Substitutions in a minibinder designed against prefoldin subunit beta

The target is prefoldin subunit beta, a component of the molecular chaperone prefoldin. Its site combines an exposed strand edge, the face of a neighboring helix and the loop that joins them. All structures and outcomes described here are predictions from a modeled interface, not measurements.

Target sequence: MEQQLQSIVQELQIIRGQIQSLTAQFNEVSLTIEALNNQSPDRSVYRALGGVLLEVEDRESLANDLASTKETLETHLSNLNEREEELRDQYKVATENAD

Starting sequence of the 84-residue binder: SDLKIKSLVIESREVDENGTAEIIATVTAEDGRSVTLEIIGKISDPNGNFGDLWIIVDYPDEDDPDNEFTADEILQAYQAVQAQ

Predicted complex (target, then binder):
Amino acid sequence: MEQQLQSIVQELQIIRGQIQSLTAQFNEVSLTIEALNNQSPDRSVYRALGGVLLEVEDRESLANDLASTKETLETHLSNLNEREEELRDQYKVATENAD
Amino acid sequence: SDLKIKSLVIESREVDENGTAEIIATVTAEDGRSVTLEIIGKISDPNGNFGDLWIIVDYPDEDDPDNEFTADEILQAYQAVQAQ
Repeated sequence: MEQQLQSIVQELQIIRGQIQSLTAQFNEVSLTIEALNNQSPDRSVYRALGGVLLEVEDRESLANDLASTKETLETHLSNLNEREEELRDQYKVATENAD
Repeated sequence: SDLKIKSLVIESREVDENGTAEIIATVTAEDGRSVTLEIIGKISDPNGNFGDLWIIVDYPDEDDPDNEFTADEILQAYQAVQAQ
């Protein structure tokens, strides 16, 4: 009985951590897309990876990739939010049975 | 290609609770060239490493090729911004 509630809480903590992480990624991608759209198309863009700068050759391709990534993140967040809601309902039922 | 920095101004700095930043900084070289960097991404993580970042480079006079910075100079300007 008590182990069921503990298991639900542990999964909720994991799900909430994942939601927080993916939300941060979604915000970063959204800011990058806004910045690209607000800049002249001939402005140089670099990606910093491990102390090396890589110049982006094709900004239009980058924008398309970022839009695709944003859509993927939205889908993952939607699925995690649905799972969180399911776990919250399970917790509510489990606590009512414990009374 | 050593960059001699005369001034560095942080125009804005927004950092969220997860360490995701948007930083706008203007770097002026001793030779009079100037560049504005818009830096987007995670600038720290739990292990102390910087994550992947996007650097958008903007020049005040985009028609003057003598005002441009090389990729190595952009890296040096970025590193100077990180040290702030």

In the starting design, the binder's fourth strand pairs with the target's strand edge: binder L53, I55 and V57 form backbone hydrogen bonds with target A48, Y46 and S44, respectively. Binder W54 and I56 reach toward the target helix, while A71, I74 and L75 of the binder helix cover target Y46 and L53. Salt bridges flank this core, joining binder D52 to target R47 and binder D58 and E62 to target R43. Every substitution is in the binder, and each variant is compared with the template, the best design up to that point.

(1) I55R, in the fourth strand, is computed to be unfavorable. Binder I55 pairs through its backbone with target Y46, whereas the arginine variant cannot be placed on the target with confidence. A long, charged side chain is probably hard to accommodate in the largely nonpolar middle of the interface. The starting design remains the template.

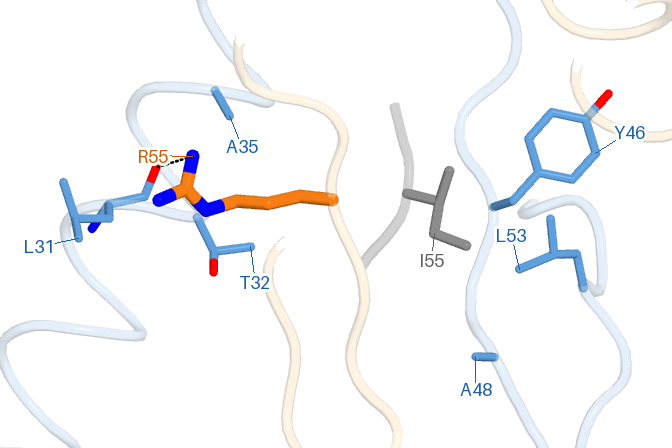
I55R is shown with the old side chain in gray, the new one in orange and target residues, including Y46, A48 and L53, in blue. Only one of the repeated predictions is pictured each time, with dashes for its possible hydrogen bonds; only those that persist from model to model count as bonds in the text.

(2) The pair G41K/I74F is also unfavorable in the calculation and is not kept. In the template, G41 of the third strand only grazes target E28, and I74 of the helix rests against target Y46 and L53. No reliable complex emerges for the variant. Both substitutions add bulk and could crowd the interface, but this comparison cannot separate their effects.

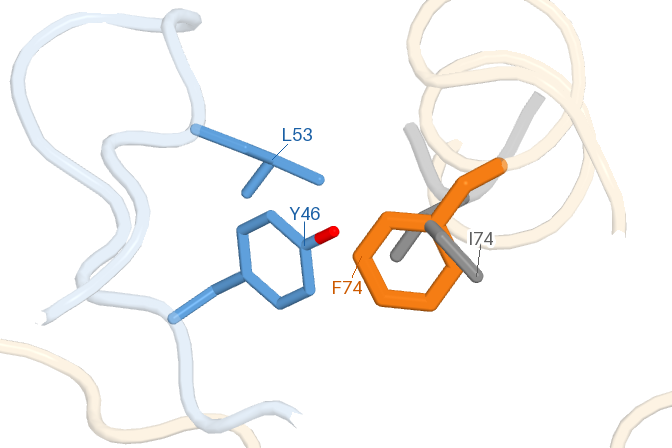
The I74F substitution is shown beside target Y46 and L53.

(3) A71V/L75M, in the binder helix, is computed to be neutral. Binder V71 keeps the contact with target Y46 and extends to L53, while binder M75 retains target L53 and adds V52. Elsewhere, binder W54 gains a contact with target V56. This patch appears to accept other nonpolar side chains without rewarding the extra contact, and the template is unchanged.

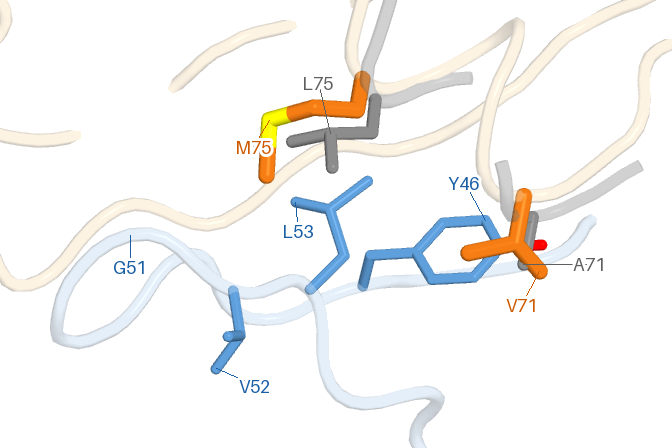
A71V and L75M are shown with target Y46, G51, V52 and L53.

(4) For G41K alone, the computed effect is unfavorable. The glycine lies at the margin of contact with target E28, and with lysine there the binder has no dependable placement. Although lysine could in principle pair with that glutamate, the third strand may lack room for a side chain here. The substitution is dropped. It could by itself account for variant 2, so the effect of I74F stays unresolved.

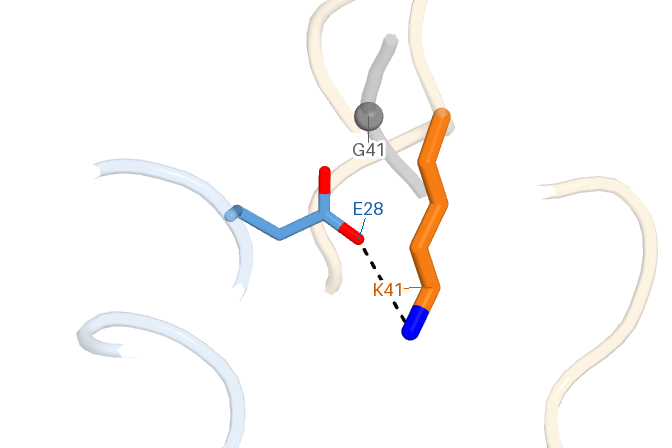
G41K is shown next to target E28.

(5) Together, I56A/E62A give an unfavorable prediction and are set aside. Binder I56 packs against target A35, Q39 and V45, and binder E62, in a loop, forms a salt bridge with target R43. Alanine offers neither the bulk of the first nor the charge of the second, and the variant's position on the target is uncertain. Either loss, or both, may be responsible.

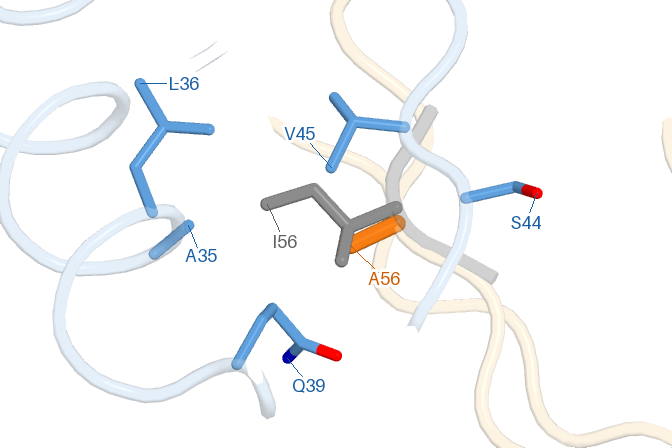
I56A is shown among target A35, L36, Q39, S44 and V45.

(6) I56F/D58E, both in the fourth strand, is computed to be favorable. Binder F56 keeps the isoleucine's contacts with target A35, Q39 and V45 and also reaches T32 and L36. Binder E58 gives up the aspartate's packing and salt bridge with target R43 for hydrogen bonding to target S40, and binder V57 gains a backbone hydrogen bond to target Q39. The ring plausibly fills the space between the target's helix and strand more completely, although this variant alone cannot assign the credit. It becomes the template.

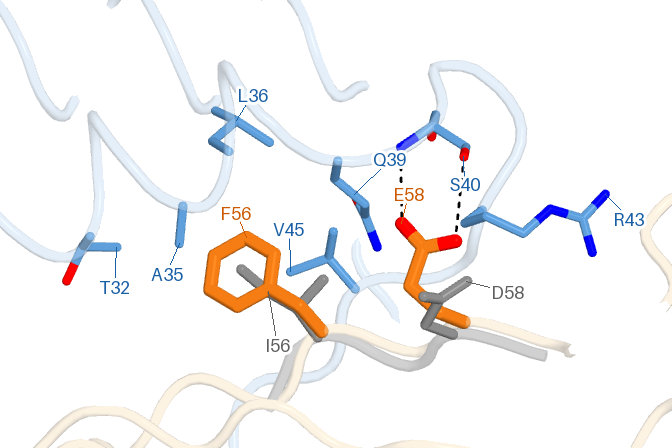
I56F and D58E are shown with target T32, A35, L36, Q39, S40, R43 and V45.

(7) L75F makes no appreciable computed difference. At this helix position the phenylalanine lies against target L53, as the leucine does, and also touches target G51. Binder E62 gains a backbone hydrogen bond to target R43, while binder V57 stops packing against target S44. There seems to be room for a ring but little to gain from one, so the template keeps leucine.

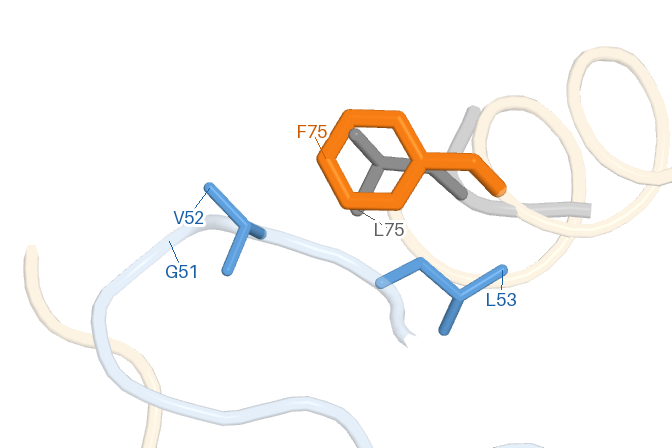
L75F is shown alongside target G51, V52 and L53.

(8) The prediction for I55A is unfavorable. The backbone hydrogen bond to target Y46 survives, but nearby packing shifts: target L53 loses its contact with binder I74 and meets binder Y78 instead. Taken with I55R, this suggests that a sizable nonpolar side chain at position 55 helps seat the binder helix against the target. Isoleucine is retained.

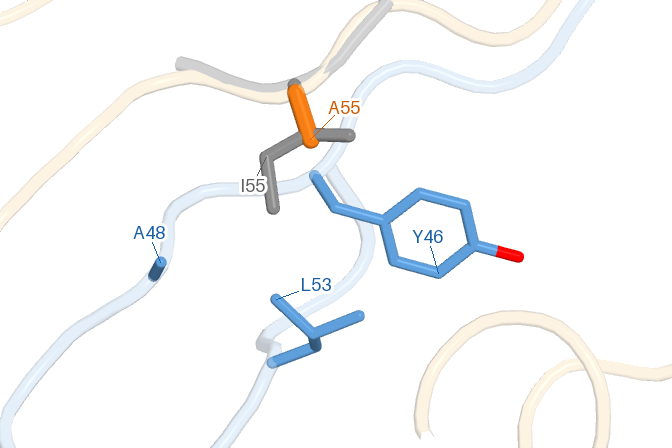
I55A is shown with target Y46, A48 and L53.

(9) E58D, which restores the starting residue, is computed to be favorable and is carried forward. The glutamate's hydrogen bonding to target S40 gives way to a salt bridge with target R43, and binder D52 packs against target L49. The shorter acid apparently places its charge better for the arginine. Because the new template differs from the starting design only by I56F, the gain in variant 6 can now be assigned to the phenylalanine.

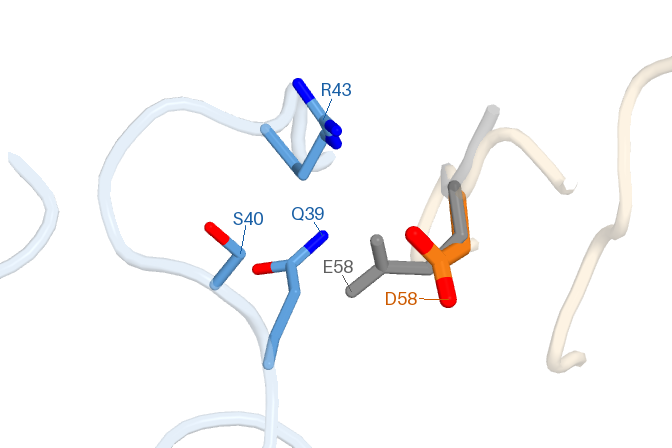
E58D is shown near target Q39, S40 and R43.

(10) In the second strand, T20V has a favorable computed effect. Threonine contacts target E28, and valine keeps that contact while adding target A24, one helical turn away. Binder D16 also gains a hydrogen bond to target N27. Exchanging a hydroxyl for a methyl group preserves the branched shape that suits a strand and probably matches the nonpolar alanine better. V20 joins the template.

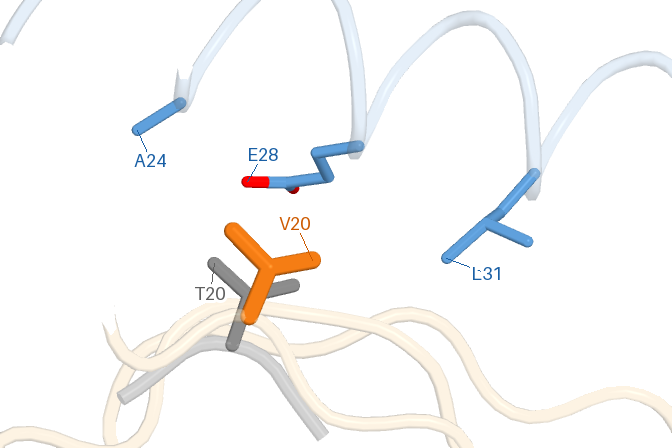
T20V is shown facing target A24, E28 and L31.

(11) E38Q is predicted to be neutral. Glutamate and glutamine alike make only glancing contact with target A35 from the binder's third strand. The acid has no salt bridge with the target to lose, which may be why removing its charge matters so little. The template retains E38.

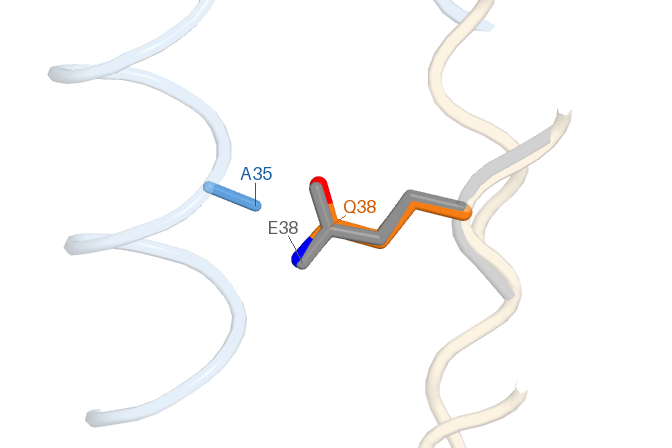
E38Q is shown beside target A35.

(12) I74K is computed to be strongly unfavorable. The isoleucine projects from the binder helix onto target Y46 and L53, and the lysine variant yields no trustworthy arrangement of the two chains. Holding the template's geometry would probably bury a charged amino group against these hydrophobic side chains, stripping it of water without supplying a counter-charge. The substitution is not adopted.

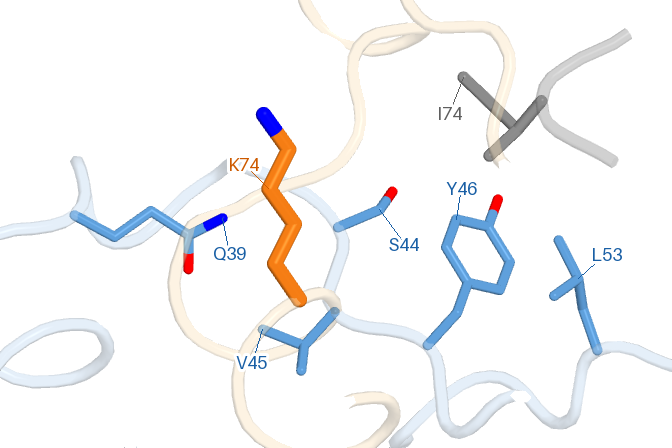
I74K is shown overlaid on the template's pose, with target Q39, S44, V45, Y46 and L53.

(13) Y59H, in the loop after the fourth strand, comes out as unfavorable in the model. The tyrosine lies against target R43, whereas histidine keeps no consistent contact with the target. A large aromatic ring is a good partner for arginine, and the smaller, more polar imidazole may offer too little surface. Y59 stays in the template.

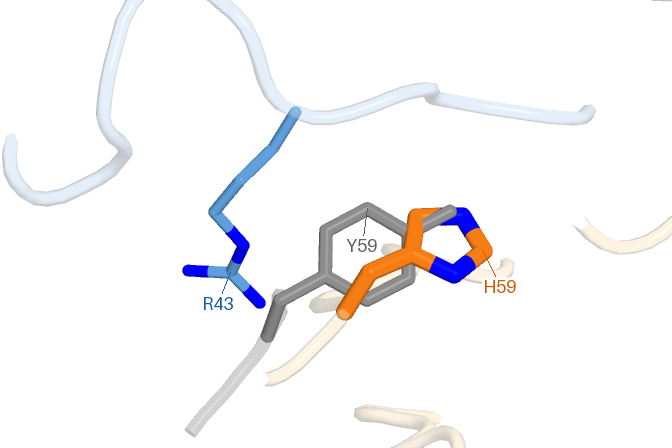
Y59H is shown with target R43.

(14) With I74V, the prediction is essentially unchanged, and the template stays as it is. Valine contacts target Y46 and L53 just as isoleucine does, despite being one carbon smaller. Set against I74K, the result suggests that nonpolar character matters more at this helix position than a small difference in size.

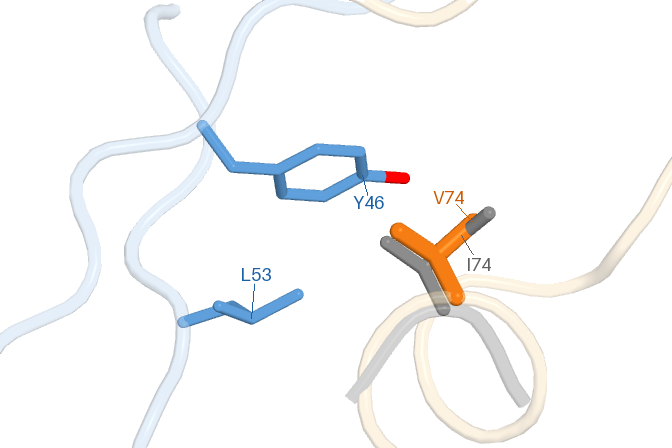
I74V is shown against target Y46 and L53.

(15) D58Q is computed to be unfavorable. The aspartate's salt bridge with target R43 disappears, and the glutamine merely brushes target Q39. Binder E62 takes up a salt bridge with the arginine, but binder V57 loses its packing against target S44. Since glutamate also ranks below aspartate here, the position seems to call for both a negative charge and a short side chain. D58 is kept.

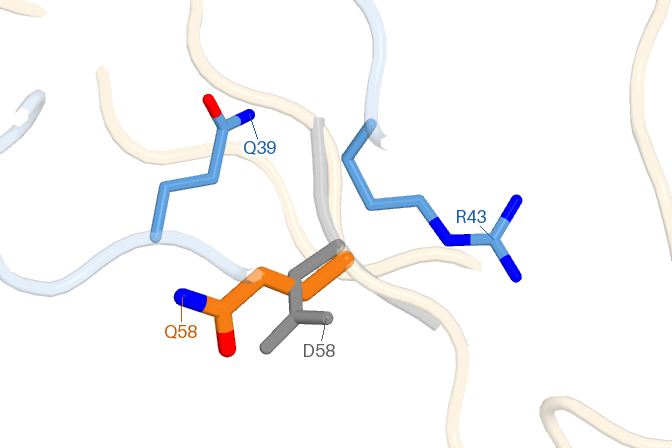
D58Q is shown near target Q39 and R43.

(16) The loop substitution N18S is neutral by computation and is not carried forward. In the current template, binder N18 rests against target A24, and serine does the same. This position lies at the rim of the interface, where either small polar residue appears adequate.

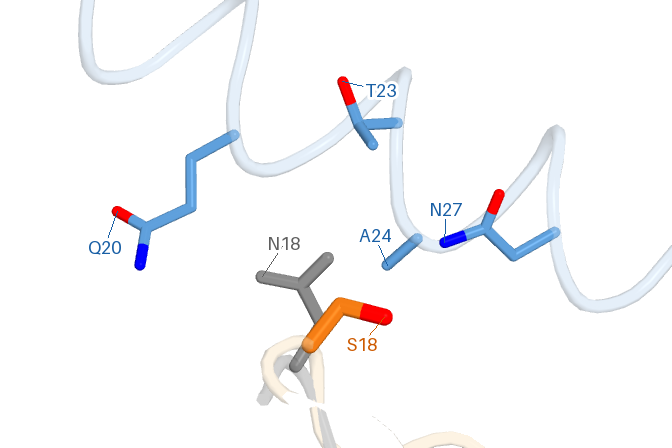
N18S is shown with target Q20, T23, A24 and N27.

(17) An unfavorable outcome is computed for L75I. Isoleucine still contacts target L53, but the neighboring binder I74 no longer does. Contacts are also gained, with binder D52 hydrogen bonding to the backbone of target G50, the backbone of binder L53 bonding to target R47, and binder I55 meeting target Y46, so the contacts alone do not settle the cause. Isoleucine branches at the beta carbon, unlike leucine and the tolerated methionine and phenylalanine, and may disturb how the helix sits. The template keeps L75.

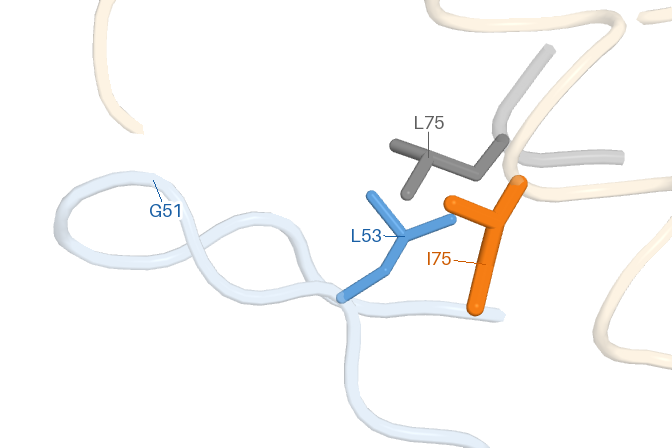
L75I is shown beside target G51 and L53.

(18) V57L, in the fourth strand, is predicted to be unfavorable. Leucine preserves the backbone hydrogen bond to target Q39 and the contact with target Y46, but loses both backbone pairing and packing with target S44. The salt bridge to target R43 passes from binder D58 to E62, and binder N18 gains a hydrogen bond to target Q20. The longer side chain probably displaces this end of the paired strands, and valine is retained.

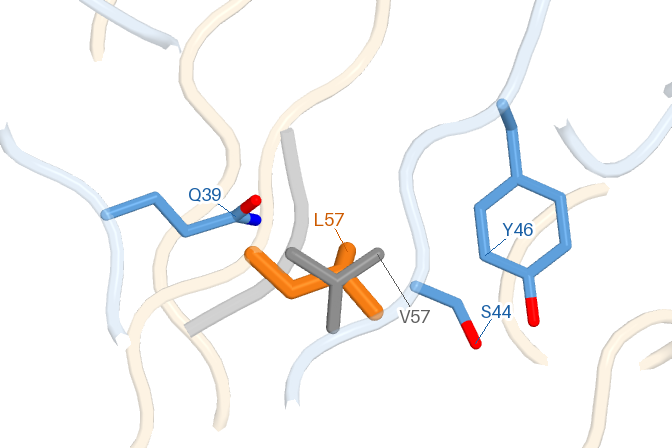
V57L is shown with target Q39, S44 and Y46.

(19) L53A, also in the fourth strand, is computed to be favorable. Binder L53 engages the target through backbone pairing with A48. Alanine keeps that pairing and adds a backbone hydrogen bond to target R47. The leucine side chain has no evident packing role against the target, so trimming it may let the strand settle closer. This variant becomes the template.

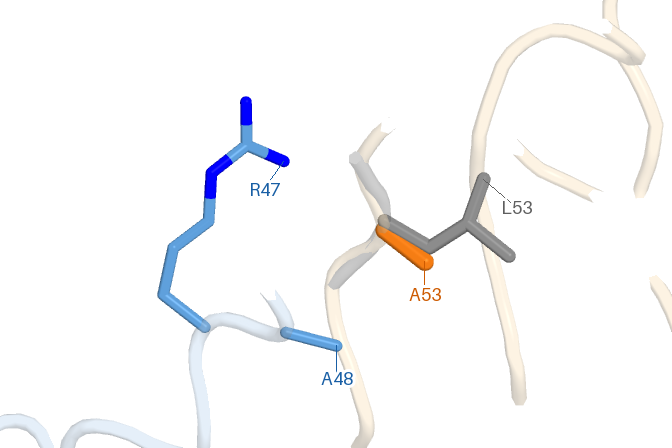
Binder substitution L53A is shown with target R47 and A48.

The best design of the series is variant 19, which carries T20V/L53A/I56F relative to the starting design. It is computed to be far more favorable than the start, and its interface is predicted with confidence.

Final binder sequence: SDLKIKSLVIESREVDENGVAEIIATVTAEDGRSVTLEIIGKISDPNGNFGDAWIFVDYPDEDDPDNEFTADEILQAYQAVQAQ

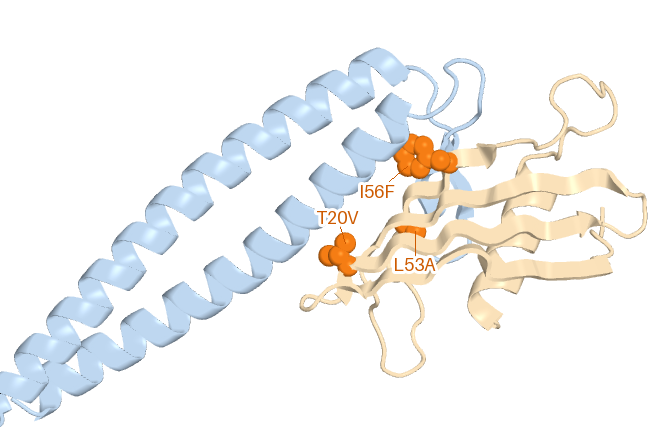
The whole final complex is shown with the target in pale blue, the binder in pale orange and the side chains of T20V, L53A and I56F as orange spheres.

The predictions favor a binder whose edge strand pairs with target S44, Y46 and A48, with side chains that leave this pairing undisturbed. Among the residues compared, that means a small alanine at binder position 53, a bulky nonpolar isoleucine at 55 and a compact valine at 57. Toward the target helix, an aromatic ring is preferred at binder position 56, where it spans target T32, A35, L36, Q39 and V45 alongside binder W54. Valine is preferred to threonine at binder position 20, opposite target A24 and E28.

The patch formed by target Y46 and L53 is best covered, in these models, by nonpolar residues of the binder helix: isoleucine or valine at 74, and leucine or phenylalanine at 75, with methionine also tolerated in combination with A71V. Target R43 is best matched by a short acid at binder position 58 and a tyrosine at 59, while binder D52, which is not varied, pairs with target R47. The peripheral binder positions 18 and 38 accept conservative polar replacements.

The predictions disfavor a positive charge at binder position 55 or 74, lysine in place of G41, truncation of I55, leucine at 57, isoleucine at 75, histidine at 59, and a longer side chain at 58, whether charged or not. Extra contacts are not enough in themselves: the favored design adds them while preserving the strand pairing, the cover over the nonpolar patch and the flanking salt bridges.